User: A loop phenylalanine sits beside a glycine on MecI, the methicillin resistance regulatory protein of Staphylococcus aureus. What does this site want from an antibody Fv?

Target: MDNKTYEISSAEWEVMNIIWMKKYASANNIIEEIQMQKDWSPKTIRTLITRLYKKGFIDRKKDNKIFQYYSLVEESDIKYKTSKNFINKVYKGGFNSLVLNFVEKEDLSQDEIEELRNILNKK

Starting design: VH: QVQLVQSGAEVKKPGSSVKVSCKASGGSFSDFLISWVRQAPGQGLEYLGYINPLYGFTNYNEKFKGRVTITADKSTSTAYMELSSLRSEDTAVYYCARREGEDPADESTTFVWGQGTMVTVSS VL: DVVMTQSPLSLPVTLGQPASISCRSSQSLLFDDSVSLLNWFQQRPGQSPRRLIYKASNRDSGVPDRFSGSGSGTDFTLKISRVEAEDVGVYYCMQTVQYPFTFGQGTKLEIK

Folding the sequences together gives this model.
Amino acid sequence: MDNKTYEISSAEWEVMNIIWMKKYASANNIIEEIQMQKDWSPKTIRTLITRLYKKGFIDRKKDNKIFQYYSLVEESDIKYKTSKNFINKVYKGGFNSLVLNFVEKEDLSQDEIEELRNILNKK
Amino acid sequence: QVQLVQSGAEVKKPGSSVKVSCKASGGSFSDFLISWVRQAPGQGLEYLGYINPLYGFTNYNEKFKGRVTITADKSTSTAYMELSSLRSEDTAVYYCARREGEDPADESTTFVWGQGTMVTVSS
Amino acid sequence: DVVMTQSPLSLPVTLGQPASISCRSSQSLLFDDSVSLLNWFQQRPGQSPRRLIYKASNRDSGVPDRFSGSGSGTDFTLKISRVEAEDVGVYYCMQTVQYPFTFGQGTKLEIK
Repeated sequence: MDNKTYEISSAEWEVMNIIWMKKYASANNIIEEIQMQKDWSPKTIRTLITRLYKKGFIDRKKDNKIFQYYSLVEESDIKYKTSKNFINKVYKGGFNSLVLNFVEKEDLSQDEIEELRNILNKK
Repeated sequence: QVQLVQSGAEVKKPGSSVKVSCKASGGSFSDFLISWVRQAPGQGLEYLGYINPLYGFTNYNEKFKGRVTITADKSTSTAYMELSSLRSEDTAVYYCARREGEDPADESTTFVWGQGTMVTVSS
Repeated sequence: DVVMTQSPLSLPVTLGQPASISCRSSQSLLFDDSVSLLNWFQQRPGQSPRRLIYKASNRDSGVPDRFSGSGSGTDFTLKISRVEAEDVGVYYCMQTVQYPFTFGQGTKLEIK
């Protein structure tokens, strides 16, 4: 399902986080960084990089005959849009419905509820 | 089968702007990159850039520095390309294109092209 | 930008005879040392472009087997084993190794 869309998959998010951290990275730089924490083959990681390029999230340029990858999107912007898209897809009333769901399931502490109330009152 | 239908021909004066539309039907709009390519009369093809309609981010050919703007409207399944500060050398047929099929990484899927929009820049 | 250079720019061919079009890039189109990201497009008179070949040698679905692509790295060839009347048009190579995507100048194929 996720492999057939232009959405960033869970595995692809790992790659994006490395590219944002490094700003400018070769495939080998990305592979080394991911392999510190994941048991993924170099081929798997190169496939994820290629998918992100074809989805238009990253670009590449040769530097000393080696491709260097960089993000075309700001981390904060894409994380916000991804969260908003998810909220709008799952919660008919948008963000308000999300908050209500957490309040109704008692996932927010009284301190958290009061903090939200104070924030809203200052608006 | 996805189809791309573009707006009609335009005649413009130098220094003005043109906005060409590209409406998608018969498939998901927001899950695919929409690219723009132009062809001056008797000349070859030139890539302008793309938009990811799901996230709204773009990547432009630097040759058109600051003159091209690509946008998308998910509610109408329509992408737009606007070219400003028009010159006579901007006279061309403008095409939109996207990959046919559901997997953005599947190179075996071909491209669907719009019918083209002639933009003529003359005084 | 990656510069793509085609030859010849004009290719008159007798019906039933072979045709060959060359494309050269200013830098290698190899991705990860295994795959060349080179495409061939056909544009028939009055029509939008149509892709024929991807990854240098893979024919698109519905493309006749008289079309074949070969080459790697920087030098590529499109061949038509027996030219037919419907093959008239302009042929473009295009690289997808990096943005912006770039095209060759085009080769106009005509029947003598």

Advisor: Structures and effects on binding are all predicted here, not measured. Numbering is sequential along each chain.

User: What about heavy-chain F to I at position 57 and A to E at position 105, with light-chain Y to T at position 99?

Advisor: The phenylalanine touches target G56, F57, V73 and I78; the alanine, R51 and K54; the tyrosine, Y53, D59 and K61. This variant is predicted to be neutral, so the start remains the current lead. Heavy-chain E105 takes over heavy-chain D103's salt bridge to target R51, while light-chain T99 hydrogen-bonds to target D59 but loses Y53. Gains and losses may cancel.

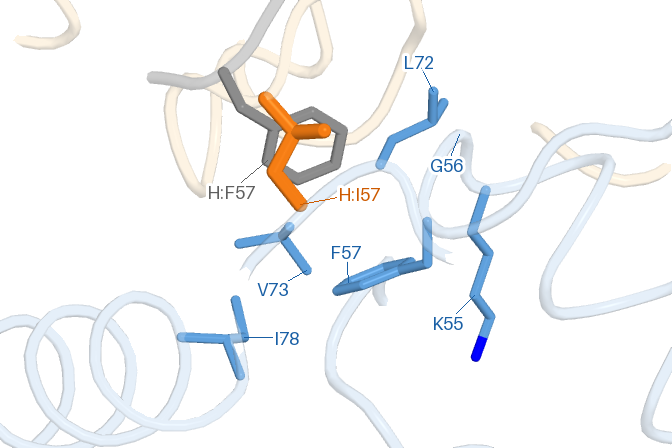
Heavy-chain F (gray) to I (orange) at position 57, with target F57, L72 and V73 (blue). Throughout, dashed lines are the polar contacts of just the one model drawn; some don't hold up in repeat predictions, and the text doesn't count them.

User: And heavy-chain F to W at position 32, L to W at position 33 and E to R at position 102?

Advisor: The phenylalanine and leucine meet target Y6, the leucine also K55, and the glutamate grazes T5. These mutations are expected to hurt badly. No reliable arrangement emerges; added bulk may be responsible.

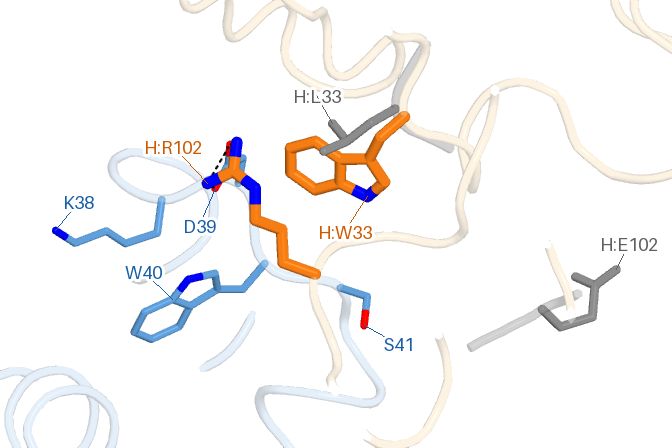
Heavy-chain mutations to W33 and R102, overlaid on the old binder, with target K38 and W40.

User: Take heavy-chain D to Y at position 31 and L to R at position 33, plus light-chain D to Q at position 32.

Advisor: The heavy-chain aspartate skims target T5 and Y6, the leucine covers Y6 and K55, and the light-chain aspartate brushes R46. The variant is computed to be unfavorable. Heavy-chain R33 hydrogen-bonds to target K54's backbone, and light-chain Q32 to target R46 and Y69, but perhaps neither replaces leucine's nonpolar fit.

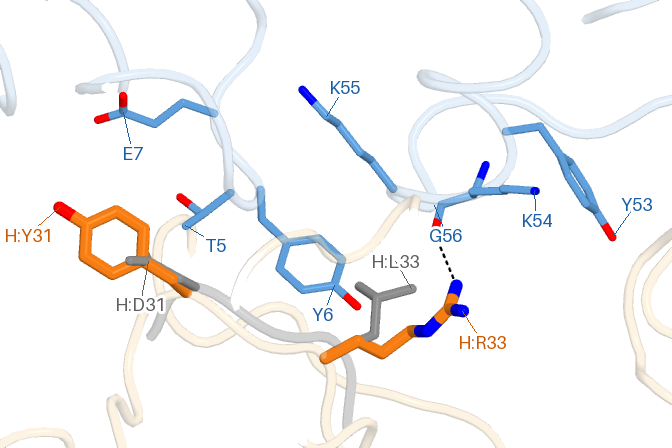
Heavy-chain mutations to Y31 and R33, with target Y6, E7 and K54.

User: What does heavy-chain F to I at position 57 do alone?

Advisor: The ring, in CDR-H2, lies against target G56, F57, V73 and I78. The mutation is expected to help, and this becomes the current lead. Isoleucine keeps target F57 and V73, while heavy-chain N52 gains a hydrogen bond to target K55's backbone. A compact hydrophobe probably lets the loop settle better.

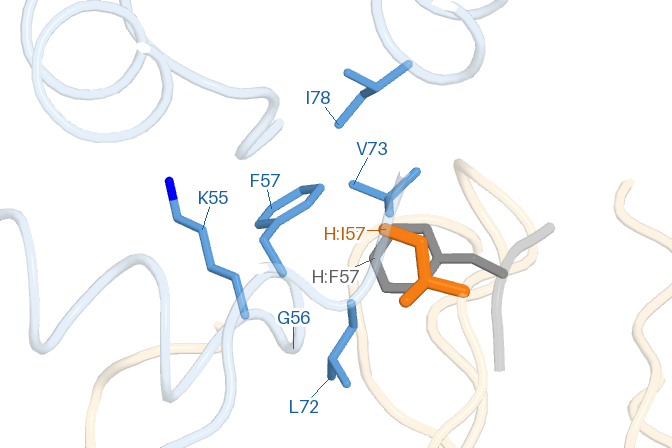
Heavy-chain F to I at position 57, with target F57 and V73.

User: Suppose we add heavy-chain G to L at position 101 and A to E at position 105.

Advisor: In CDR-H3, the glycine has no lasting contact and the alanine touches target R51 and K54. The prediction is neutral, so neither is kept. Leucine reaches the target's N-terminus and glutamate pairs with target K43, possibly offset by heavy-chain D103 losing target R51.

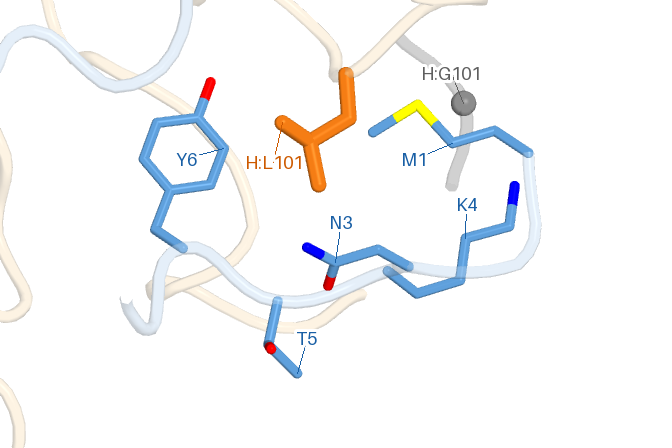
Heavy-chain G to L at position 101, overlaid, with target K4, T5 and Y6.

User: Heavy-chain D to Y at position 103?

Advisor: The aspartate forms a salt bridge with target R51. Binding is about as likely, by the model, and the current lead stays. Tyrosine lies against target K4, T5 and Y6 and hydrogen-bonds to K55, apparently an even trade.

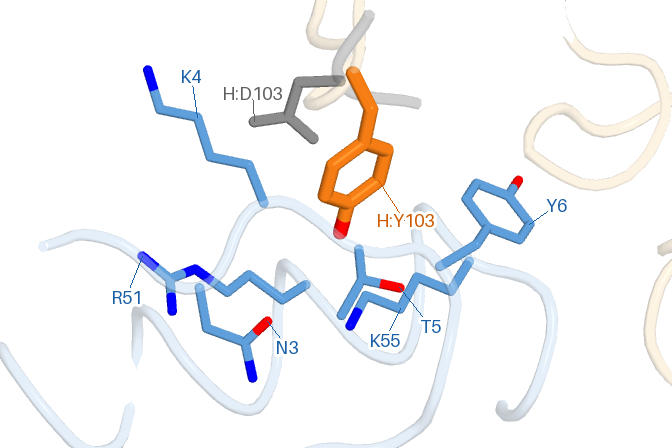
Heavy-chain D to Y at position 103, with target Y6, R51 and K55.

User: How about light-chain V to D at position 97?

Advisor: This CDR-L3 valine rests on target F67, its backbone hydrogen-bonding to target R60. The mutation is predicted to be deleterious, with some doubt. Aspartate adds a salt bridge to that arginine, but a charge may be costly beside the aromatic ring.

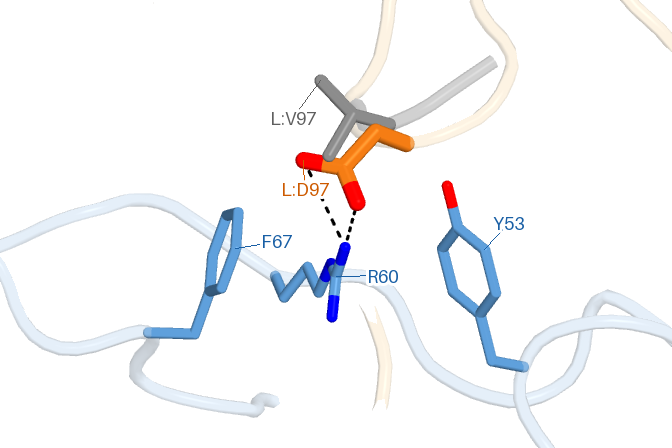
Light-chain V to D at position 97, with target R60 and F67.

User: And heavy-chain R to M at position 99 with G to L at position 101?

Advisor: Neither original residue touches the target consistently. The pair is computed to be slightly favorable and joins the current lead. Leucine now lies against target Y53 and K54, while methionine only grazes Y6. The added packing may help, though neither mutation is isolated.

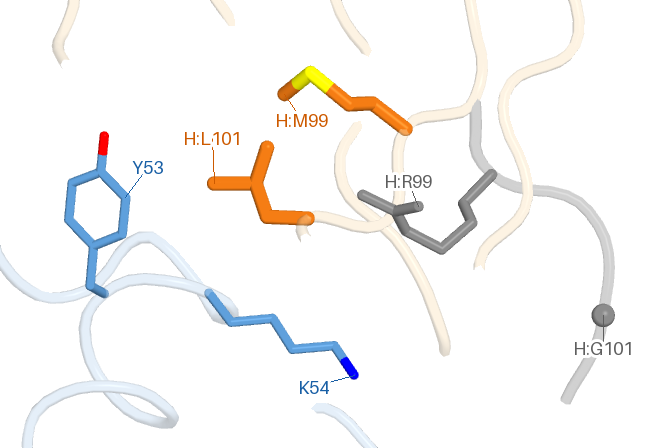
Heavy-chain mutations to M99 and L101, overlaid, with target Y53 and K54.

User: What of heavy-chain I to F at position 57 and L to P at position 101?

Advisor: Isoleucine contacts target F57 and V73; leucine, Y53 and K54. This variant is less likely to bind, by the model. The ring reaches further, to target D77, I78 and K81, but heavy-chain Y55 loses target I78 and proline keeps only Y53. The larger ring may crowd its neighbor.

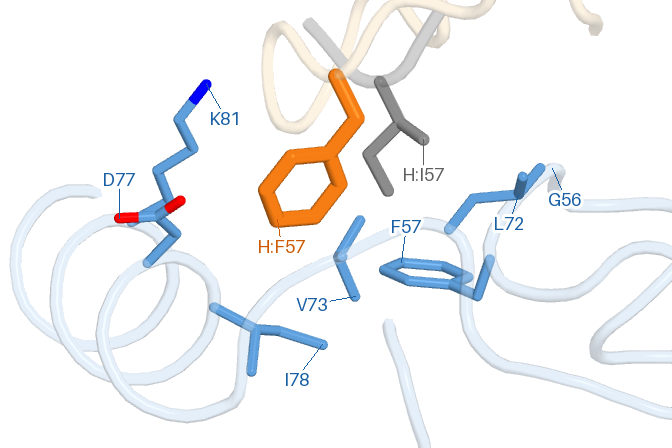
Heavy-chain I to F at position 57, with target V73, I78 and K81.

User: Consider light-chain V to L at position 97 and Y to H at position 99.

Advisor: Valine meets target R60 and F67; tyrosine, Y53 and D59. The pair is expected to make little difference and is set aside. Leucine preserves valine's contacts, while histidine makes only glancing ones. The contacts don't explain why that loss is tolerated.

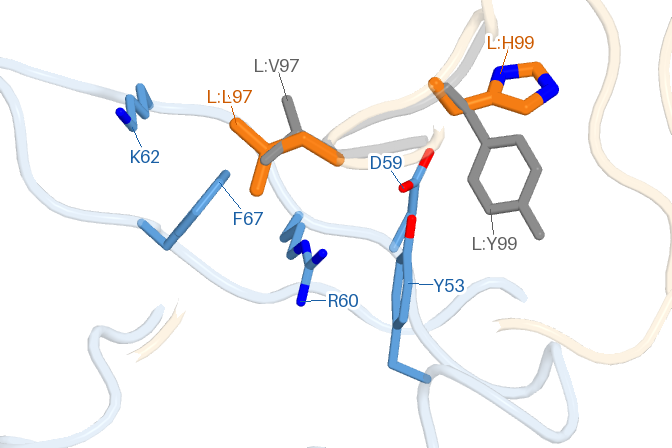
Light-chain mutations to L97 and H99, with target Y53, D59 and F67.

User: Heavy-chain I to M at position 57, with light-chain Q to D at position 27?

Advisor: Isoleucine sits on target F57 and V73, and glutamine brushes K62. These mutations are expected to hurt. Methionine keeps the same partners and aspartate pairs with target K62, but heavy-chain L33 loses target Y6 and heavy-chain Y50 loses target G56. Those losses plausibly outweigh the salt bridge.

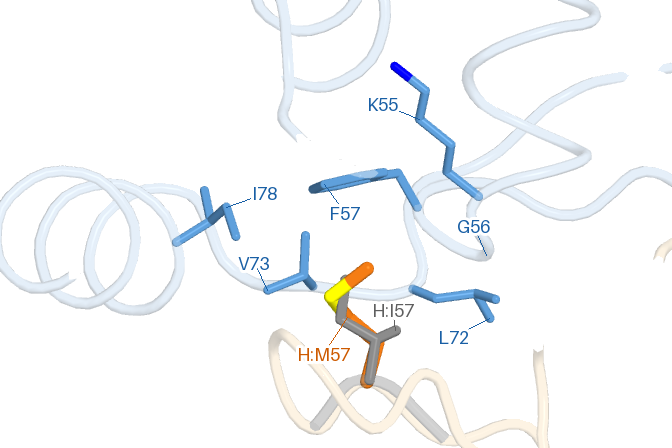
Heavy-chain I to M at position 57, with target G56, F57 and V73.

User: What about heavy-chain L to E at position 33 and I to K at position 57?

Advisor: Leucine touches target Y6 and G56; isoleucine, F57 and V73. The variant is predicted to be strongly deleterious. Its placement is uncertain, perhaps because charged groups would have to shed water at formerly nonpolar contacts.

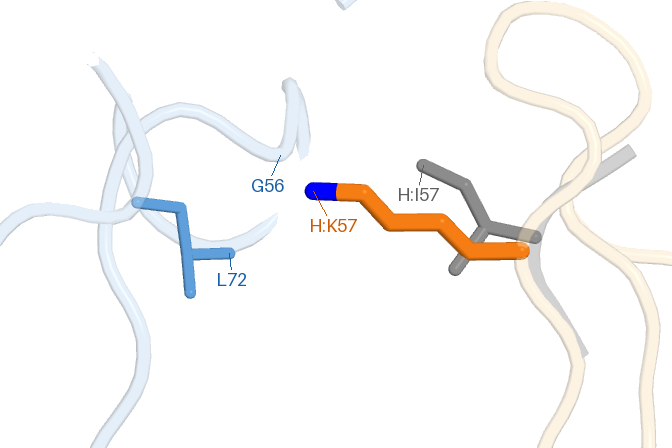
Heavy-chain I to K at position 57, overlaid, with target G56 and L72.

User: Take heavy-chain M to I at position 99, with light-chain S to G at position 34 and V to L at position 97.

Advisor: Methionine skims target Y6, serine has no regular partner, and valine meets target R60 and F67. The combination is predicted to be beneficial and becomes the current lead. Leucine retains valine's contacts; isoleucine and glycine make no stable ones. Salt bridges form from heavy-chain E100 to target K54, replacing heavy-chain D106's, and from light-chain D32 to target R46, suggesting an indirect effect through loop shape.

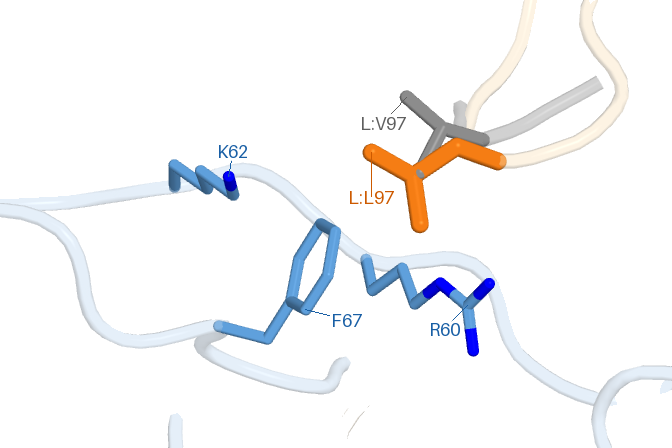
Light-chain V to L at position 97, with target R60 and F67.

User: And heavy-chain L to I at position 54 and A to D at position 105, plus light-chain Y to T at position 99?

Advisor: Leucine touches target E7, alanine grazes R51, and tyrosine meets Y53, D59 and K61. The result is computed to be unfavorable. Threonine hydrogen-bonds to target D59 and K61, but heavy-chain L33 leaves target Y6 and heavy-chain Y50 loses its bond to target G56, which may matter more.

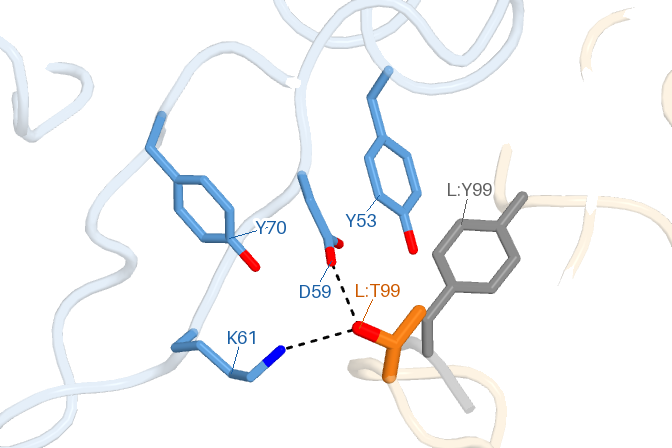
Light-chain Y to T at position 99, with target Y53, D59 and K61.

User: How about heavy-chain L to W at position 33, Y to Q at position 55 and N to V at position 59?

Advisor: Leucine covers target Y6, K55 and G56. Tyrosine lies against target E7, F57 and I78 and hydrogen-bonds to I8 and K81; asparagine meets target D59 and L72. Binding is far less likely, by the model. Without a dependable structure, blame cannot be divided, though losing the well-connected tyrosine plausibly contributes.

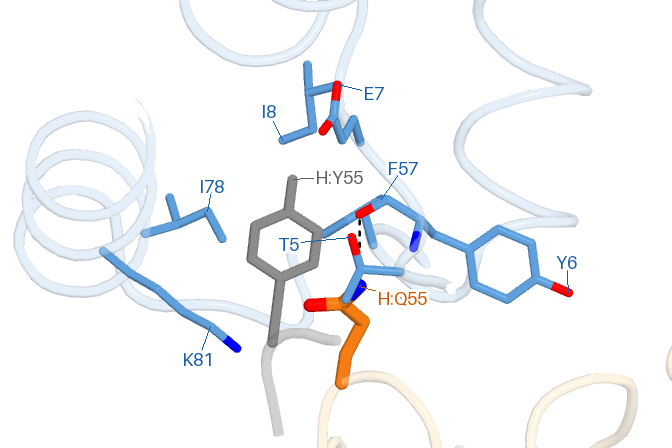
Heavy-chain Y to Q at position 55, with target E7, I8 and F57.

User: Which variant is best overall?

Advisor: The one carrying heavy-chain I57, I99 and L101 with light-chain G34 and L97, computed to be far more favorable than the start.

Final design: VH: QVQLVQSGAEVKKPGSSVKVSCKASGGSFSDFLISWVRQAPGQGLEYLGYINPLYGITNYNEKFKGRVTITADKSTSTAYMELSSLRSEDTAVYYCARIELEDPADESTTFVWGQGTMVTVSS VL: DVVMTQSPLSLPVTLGQPASISCRSSQSLLFDDGVSLLNWFQQRPGQSPRRLIYKASNRDSGVPDRFSGSGSGTDFTLKISRVEAEDVGVYYCMQTLQYPFTFGQGTKLEIK

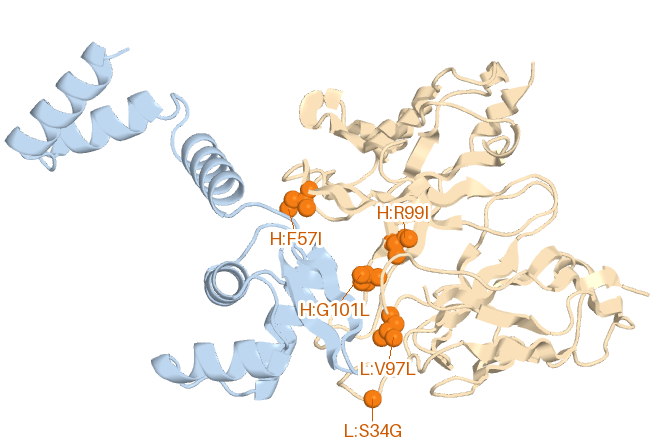
The final complex, target pale blue and binder pale orange, with changed side chains as orange spheres.

User: So what does MecI want?

Advisor: The predictions favor a compact, branched hydrophobe at heavy-chain position 57, against target F57 and V73. Around it, they favor keeping nonpolar heavy-chain L33 on target Y6, and heavy-chain Y50, N52 and Y55 hydrogen-bonded to the target backbone.

Leucine appears to suit heavy-chain position 101, beside target Y53 and K54, and light-chain position 97, beside target F67. Acidic loop residues complement target R46, R51 and K54.

The predictions discourage bulk or charge at heavy-chain positions 33 and 57, and probably aspartate at light-chain position 97, though most evidence comes from combined mutations. They favor preserving the central packing and backbone hydrogen bonds over adding salt bridges at their expense.